# A helical minibinder against a bacterial DNA repair protein

A tryptophan, the only one in its chain, sat on a helix at the binding site of this target, a DNA repair protein from Pseudomonadota. Around it lay a largely hydrophobic surface of helices and a neighbouring strand, with acidic side chains at the margins. All structures and outcomes described here were computed, and none was measured.

Target sequence: MQATNVISSPSALRDWLRLYCADLQHEVFLVLFLDAHHRVFEVEPMFRGTVTQTAVYPREVVKAALSRNAAAVAFAHNHPSGVAEPSRADEFLTQSLKSALALVDVRVIDHFVVAGDQLVSMAERGLL

Starting binder, 73 residues: SMTPRETLEAIKQAEGFEMGLLIAQLTLAVRKYHYEIARRIAGLLHTVKRMSKEEVVEYAESLVRELERKLAQ

Predicted complex (target, then binder):
């Protein structure tokens, strides 16, 4: 019953991310908040970008994770261009967030890049 | 798997993140029949946190009824 308010499977999460990002005309950065069993219990769009790119600040992500008592997080963002390949900027951002969250004992489980029907896991690519 | 109507009824009983999950399920259930209506339902994923439950249910209900009318043709 309570399991219906979380995402518990990788395939359900991937479907949800593709649906969320499908018609977006701009970049969005999502933080997925996970409990101790790595079930997603909340998703929050977080970005500081304007017209040309999204900026994400580690302190805001840390505040969001702590305020929700998340045991772990994952990230997702979209590429409106249609290419799901992670960029060097994506890798750098991921490492910065991972370092900041490690200081407060919150793990980063993955970072997904979504473009159309394509979805790339940075963890599966060894980029996490 | 739930029908579009069954999924909509579940949305009426849901709160918080569960409502967003059910909107995603409704989108998938509808997409089996009509892509454009499903795409409009998926739009709720972006706005649900800024809408009242009544607004979400009313919008989703109107789209499921539109689907049902098209399937009856």
């Amino acid at each position: 019953m309570q399991a219906t308010n979380v995402i518990s499977s990788p395939s359900a999460l991937r479907d949800w991310l593709r649906l969320y990002c499908a018609d977006l005309q701009h970049e969005v950065f999502l933080v997925l908040f996970l409990d101790a069993h790595h079930r997603v219990f909340e998703v929050e769009p977080m970005f500081r970008g304007t017209v040309t790119q999204t900026a994400v600040y580690p302190r805001e992500v840390v505040k969001a994770a702590l305020s929700r008592n998340a045991a772990a997080v994952a990230f997702a963002h979209n590429h409106p261009s249609g290419v799901a390949e992670p960029s060097r900027a994506d890798e750098f951002l991921t490492q910065s967030l991972k370092s900041a969250l490690a200081l407060v004992d919150v793990r980063v489980i993955d970072h997904f890049v979504v473009a159309g029907d394509q979805l790339v896991s940075m963890a599966e690519r060894g980029l996490l | 798997s739930m029908t579009p109507r069954e999924t909509l009824e579940a949305i009426k009983q849901a709160e918080g993140f569960e409502m967003g999950l059910l909107i995603a399920q409704l989108t998938l259930a509808v997409r089996k029949y009509h892509y454009e209506i499903a795409r409009r339902i998926a739009g709720l994923l972006h706005t649900v946190k800024r809408m009242s439950k009544e607004e979400v249910v009313e919008y989703a209900e109107s789209l499921v009824r539109e689907l049902e009318r098209k399937l009856a043709q």

In the starting model, the binder's second helix laid Phe17 against target Ile7 and the stretch from Val40 to Val43. Its Glu18 and Leu21 met the target's N-terminal segment, while Thr27 and Leu28 covered target Leu19. From the third helix, Arg39 paired with target Asp23, and Leu45 and His46 gathered around target Tyr20. Each variant was built on the best design so far, called the baseline, and compared with it.

## The second helix and the loop by the target's strand

Changing binder alanine 29 to leucine left the modelled interaction about as strong as before. Neither side chain made a lasting contact with the target from this second-helix position, so the added hydrophobic surface apparently had nothing to meet. Alanine was retained.

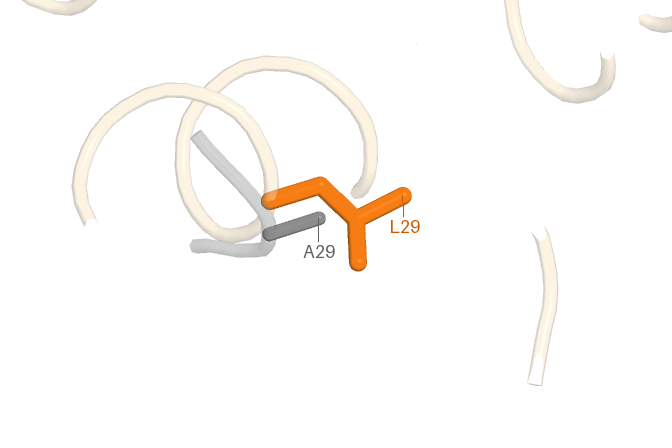
Alanine 29 to leucine, with the old side chain gray and the new one orange; target residues, blue in the close-ups, are too distant to appear here. Here and below, any dashes link polar atoms that lie close in one sampled model; the text counts only contacts that most of the models share.

With binder lysine 49 changed to tyrosine, the modelled interface improved greatly, and this variant became the baseline. The lysine, in a loop, had formed a salt bridge with target Glu44 and a hydrogen bond to the backbone of Val43, whereas the tyrosine found no steady partner. The binder shifted, however: its Phe17 left target Glu42 and gained Leu13, and its Leu21 came against target Trp16. I would infer that the benefit came from this more hydrophobic seating, perhaps allowed by releasing the lysine's polar contacts.

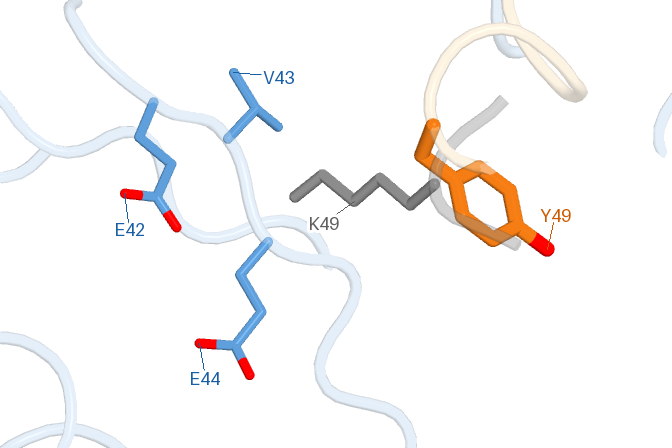
Lysine 49 to tyrosine, with target Glu42, Val43 and Glu44.

## Along the helix that carries target Trp16

The next variant changed binder glycine 20 to aspartate and alanine 24 to glycine, and was far less likely to bind, by the model. In the baseline, Gly20 had grazed target Trp16 and Ala24 had rested against it; the variant could not be placed reliably. Glycine removes a packing methyl group, and both new residues are poor helix formers, but their effects could not be separated.

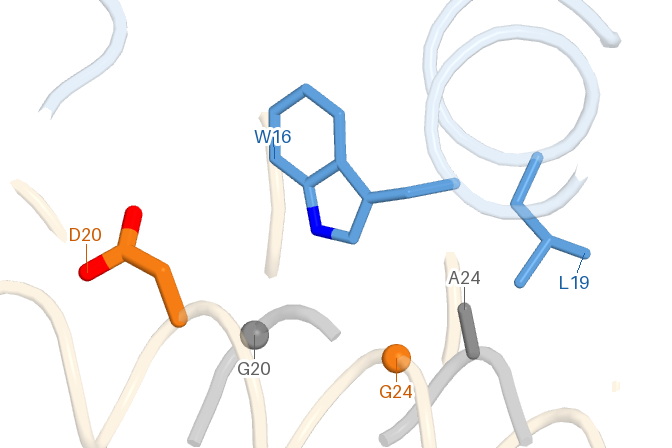
Glycine 20 to aspartate and alanine 24 to glycine, with target Trp16 and Leu19.

Glycine 43 to arginine, in the binder's third helix, was expected to hurt badly. The glycine had no persistent target contact, and with arginine the model settled on no convincing complex. The old contacts did not explain this, although a long side chain may have lacked room there.

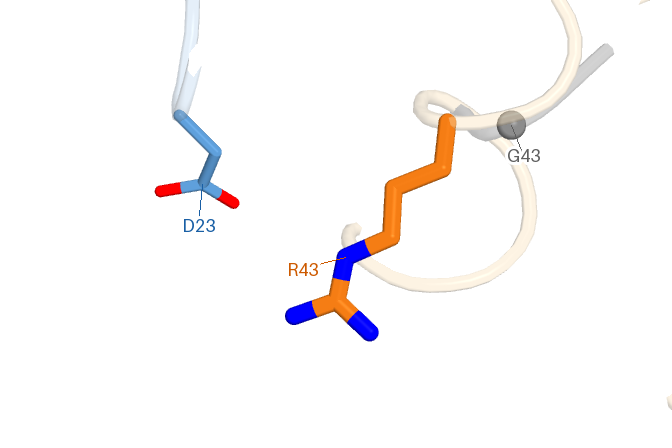
Glycine 43 to arginine, with target Asp23.

When binder phenylalanine 17 went to leucine and arginine 39 to histidine, the modelled interaction got much weaker. Phe17 had been nestled among target Leu13, Trp16, Val40, Phe41 and Val43, and Arg39 had formed the salt bridge with target Asp23. No dependable arrangement remained. Leucine would fill less of that pocket and histidine is mostly uncharged, so either change could have contributed.

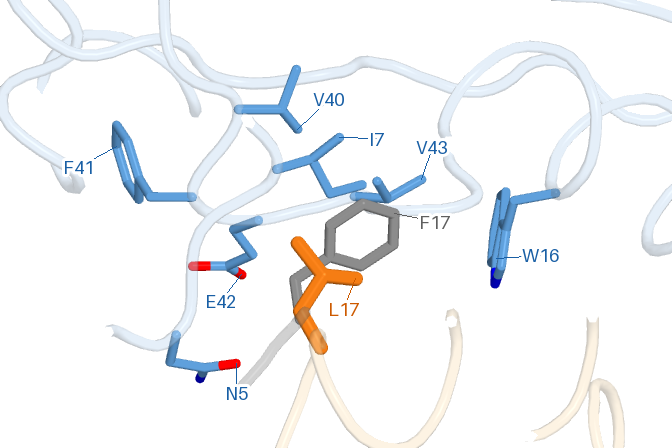
Phenylalanine 17 to leucine, with target residues including Ile7, Trp16 and Val40 through Val43.

Changing binder alanine 10 to glutamine together with phenylalanine 17 to tyrosine made the modelled interface deteriorate sharply. Ala10, on the first helix, had only brushed target Met1, while Phe17 had bridged the target's helix and strand. The variant's position was too uncertain to read contacts from. A hydroxyl in that hydrophobic pocket seemed the likelier cause, though this pair could not establish it.

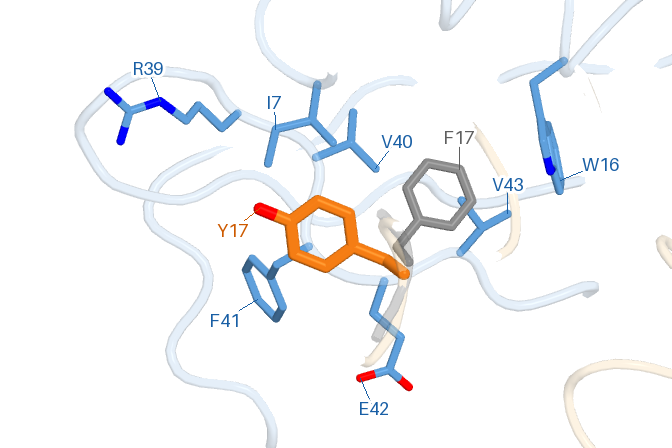
Phenylalanine 17 to tyrosine, laid onto the earlier design's pose, with target residues including Ile7, Trp16, Val40 and Phe41.

Binder glutamine 25 to tyrosine made binding much less likely, by the model. This second-helix glutamine had no stable target contact at that stage, yet its replacement left the binder without a well-defined placement. Crowding by the rigid ring was possible, but the contacts gave no direct explanation.

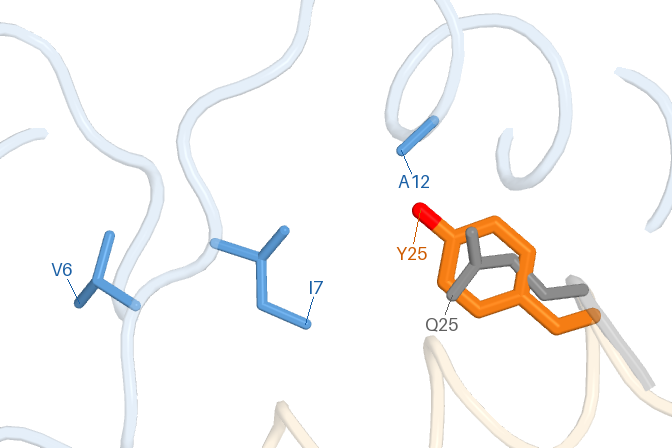
Glutamine 25 to tyrosine, with target Val6, Ile7 and Ala12.

A variant combining binder phenylalanine 17 to tyrosine with leucine 21 to methionine gave a far weaker modelled interaction. Both original residues had leaned on target Leu13 and Trp16 from successive helical turns, and no trustworthy complex emerged without them. The changes made one hydrophobic patch both more polar and more flexible, leaving the methionine's own effect unknown.

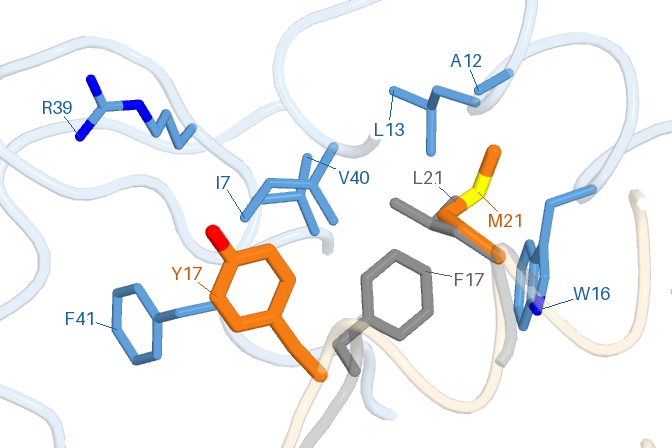
Phenylalanine 17 to tyrosine and leucine 21 to methionine, laid onto the earlier design's pose, with target residues including Leu13, Trp16, Val40 and Phe41.

Binder glutamine 13 to lysine, paired with glycine 20 to glutamine, was expected to hurt considerably. Position 13, on the first helix, held no steady contact either way, and Gln20 skimmed target Trp16 much as glycine had. The binder moved, though. Its Phe17 traded target Leu13 and Trp16 for Val6, Ile7 and Glu42, and its Leu21 also lost Trp16. This roughly reversed the shift seen with Tyr49, supporting the idea that packing around the tryptophan mattered.

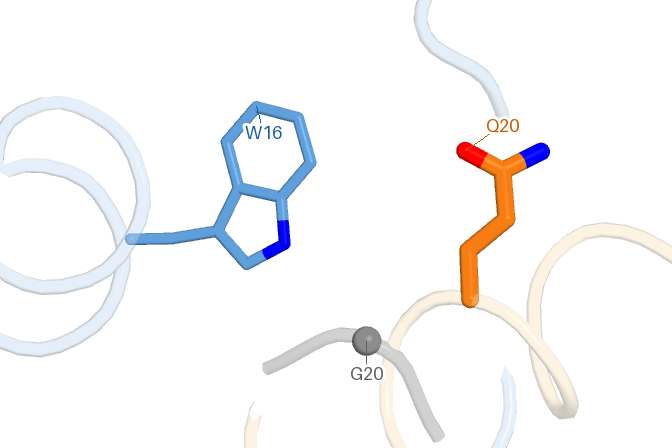
Glycine 20 to glutamine, with target Trp16.

## Around target Leu19 and Tyr20

The modelled interface deteriorated severely when binder phenylalanine 17 was changed to glutamine and leucine 45 to tryptophan. Leu45 had lain against target Leu19 and Tyr20, and Phe17 had filled its pocket; the variant yielded no credible docking. Plausibly one hydrophobic patch received too polar a residue and the other too large a one, though either alone might have sufficed.

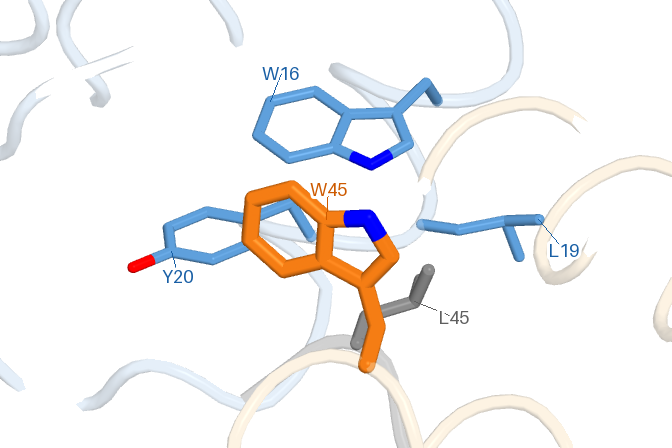
Leucine 45 to tryptophan, laid onto the earlier design's pose, with target Trp16, Leu19 and Tyr20.

Changing binder glycine 20 to glutamate and alanine 42 to glutamine made the modelled interaction stronger, and both changes joined Tyr49 in the baseline. Where glycine had scarcely reached target Trp16, Glu20 formed a hydrogen bond to it, as suits a carboxylate facing an indole NH. Ala42 had lacked a steady partner, but Gln42 lay against target Leu19 and hydrogen-bonded to its backbone. Elsewhere, binder Met2 gained target Ala3 and Val6, and binder Leu22 gained target Ile7. Both new side chains apparently reached polar groups bordering the hydrophobic surface, and neither could be given sole credit.

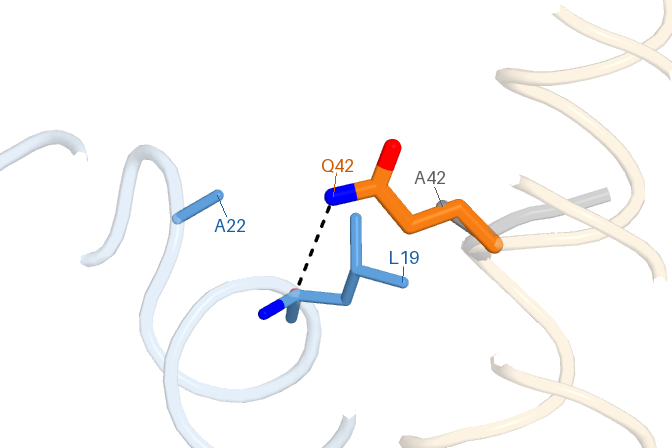
Alanine 42 to glutamine, with target Leu19 and Ala22.

With binder leucine 21 changed to lysine and leucine 28 to arginine, the design was far less likely to bind, by the model. Leu21 had covered target Ile7 and Trp16, and Leu28 had met target Asp15 and Leu19. The model could no longer position the binder with any certainty. Although Asp15 offered a possible partner for arginine, placing charges on this mostly nonpolar face probably cost more than such a pairing could repay.

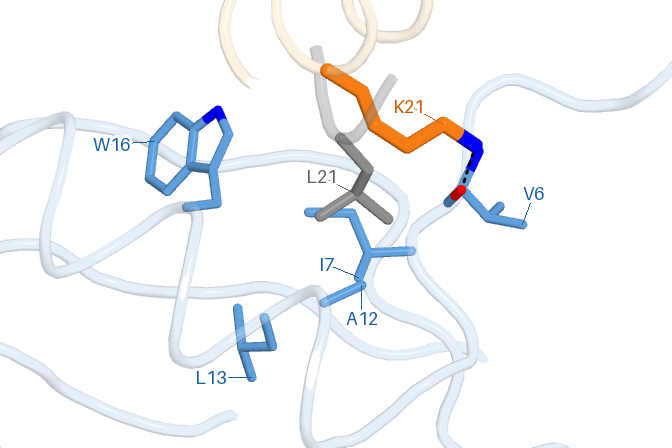
Leucine 21 to lysine, with target Val6, Ile7, Ala12, Leu13 and Trp16.

## The pocket between helix and strand, and the target's N-terminus

Binder phenylalanine 17 to tryptophan, together with leucine 45 to tyrosine, weakened the modelled interaction greatly. Their former packing, in the pocket by target Leu13 and against target Leu19 and Tyr20, gave way to an unresolved placement. Both replacements were larger and carried a polar group, suggesting that at least one site could not accept the extra bulk or polarity.

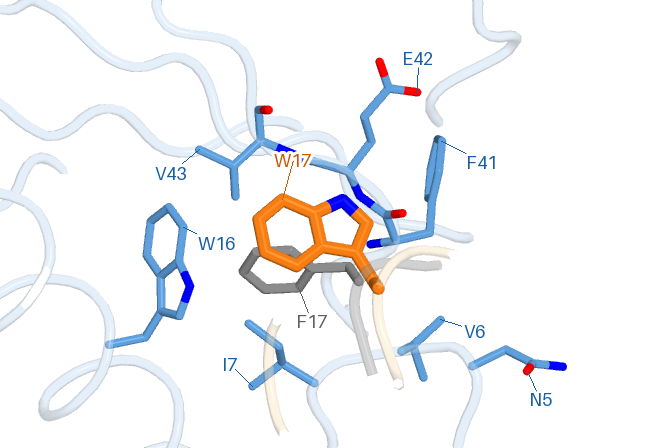
Phenylalanine 17 to tryptophan, with target residues including Ile7, Trp16, Phe41 and Val43.

Alanine 10 to tryptophan in the binder was expected neither to help nor to hurt appreciably, and was not kept. The alanine had made glancing contact with target Ala3. The tryptophan settled against target Gln2 and Ala3, but binder Met2 lost its own contact with Ala3, so one peripheral contact may simply have replaced another.

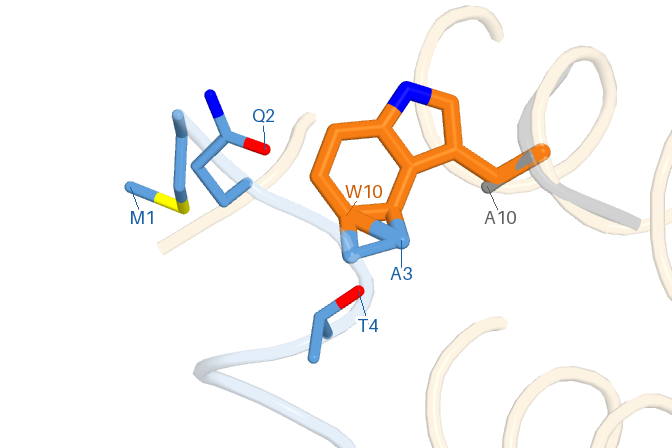
Alanine 10 to tryptophan, with target Met1, Gln2, Ala3 and Thr4.

Made on its own, binder phenylalanine 17 to tyrosine caused the modelled interface to deteriorate markedly. The ring kept the same target neighbours: Leu13, Trp16, Val40, Phe41 and Val43. Farther away, binder Met2 lost target Val6, and binder Gln25 lost a hydrogen bond that it made to target Asp15 in this baseline. The only chemical difference was a hydroxyl, which was probably costly to bury and may have nudged the binder. An unchanged set of neighbours thus did not guarantee an equally good fit.

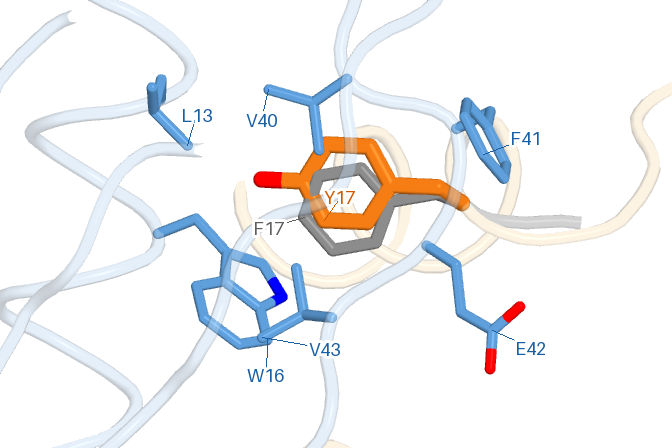
Phenylalanine 17 to tyrosine, with target Leu13, Trp16 and Val40 through Val43.

## The flanks, from target Asp23 to Ile7

The modelled interaction was essentially unchanged when binder arginine 39 became lysine, and arginine stayed in the baseline. Lysine preserved the salt bridge with target Asp23, suggesting that a positive charge on a long side chain was sufficient there.

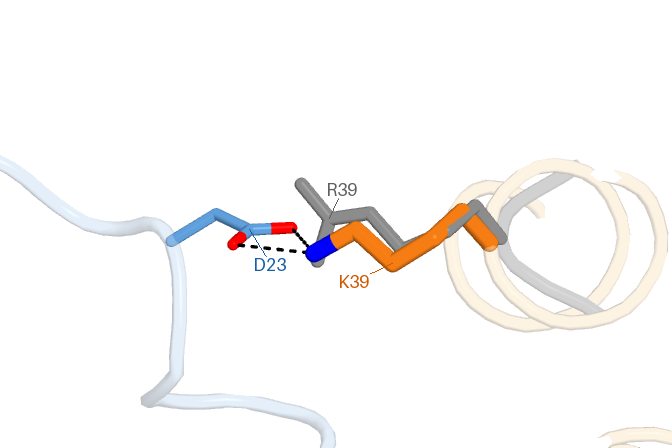
Arginine 39 to lysine in the binder, with target Asp23.

Binder leucine 45 to phenylalanine was expected to hurt substantially. The ring still met target Leu19 and Tyr20 and additionally reached Trp16. However, binder Met2 came away from target Ala3 and Val6, and the hydrogen bond from binder Gln25 to target Asp15 disappeared. I would read the ring as a wedge that gained local contact at the expense of the wider fit, consistent with the paired variants carrying tryptophan or tyrosine here.

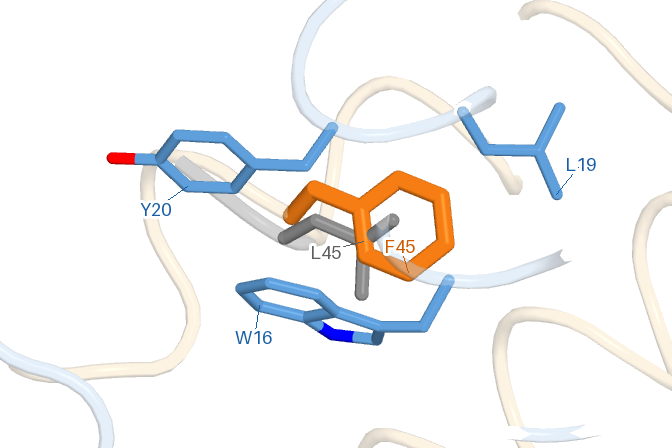
Leucine 45 to phenylalanine, with target Trp16, Leu19 and Tyr20.

Changing binder glutamate 18 to valine and glutamate 20 to leucine left the modelled interaction much weaker. Glu18 had rested on target Ile7, which the shorter valine hardly reached. Leu20 could not supply the hydrogen bond to target Trp16 and made only marginal contact with it. The added hydrophobicity therefore brought no better packing, although the share of each change remained unknown.

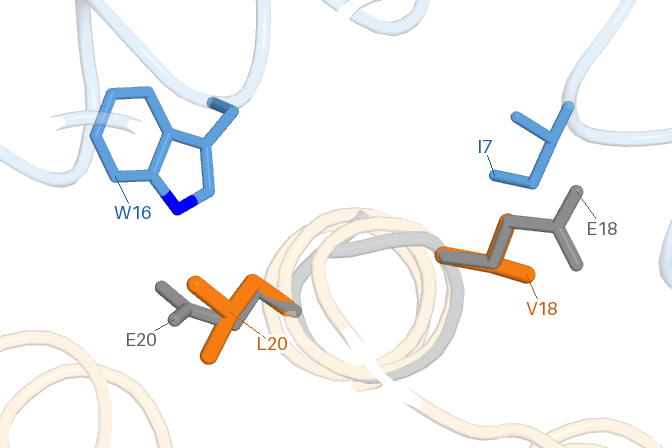
Glutamate 18 to valine and glutamate 20 to leucine, with target Ile7 and Trp16.

## The interface as a whole

The best design carried lysine 49 to tyrosine, glycine 20 to glutamate and alanine 42 to glutamine. By the model, it was far more likely to bind than the starting design, and its interface was predicted with confidence.

Final binder: SMTPRETLEAIKQAEGFEMELLIAQLTLAVRKYHYEIARRIQGLLHTVYRMSKEEVVEYAESLVRELERKLAQ

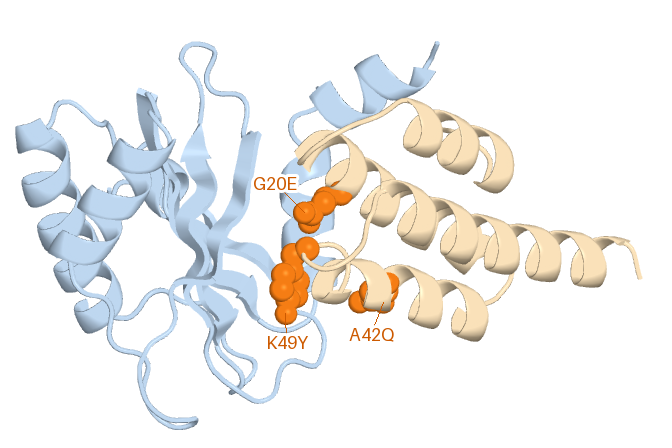
The whole final complex, with the target pale blue, the binder pale orange and the side chains that differ from the start as orange spheres.

The predictions favored a closely fitted hydrophobic core around target Trp16 and Leu19. At binder position 17, that meant phenylalanine in the pocket between helix and strand, where even an added hydroxyl was disfavored. At position 45, it meant leucine in preference to an aromatic ring. Binder Leu21, Ala24 and Leu28 completed the nonpolar face, though they were only tested in paired changes.

Around that core, the predictions favored polar side chains long enough to reach a partner: binder Glu20 and Gln42, taken together, for target Trp16 and the Leu19 backbone, and arginine or lysine at position 39 for target Asp23. Binder Gln25 and the untested His46 supplied hydrogen bonds to target Asp15 and the Tyr20 backbone. Tyrosine was preferred to lysine at binder position 49, apparently through its effect on how the binder sat. The changes to avoid, by the model, were charge or extra bulk in the core, tyrosine at binder position 25, arginine at 43, and the joint replacement of Glu18 and Glu20 with hydrophobic residues.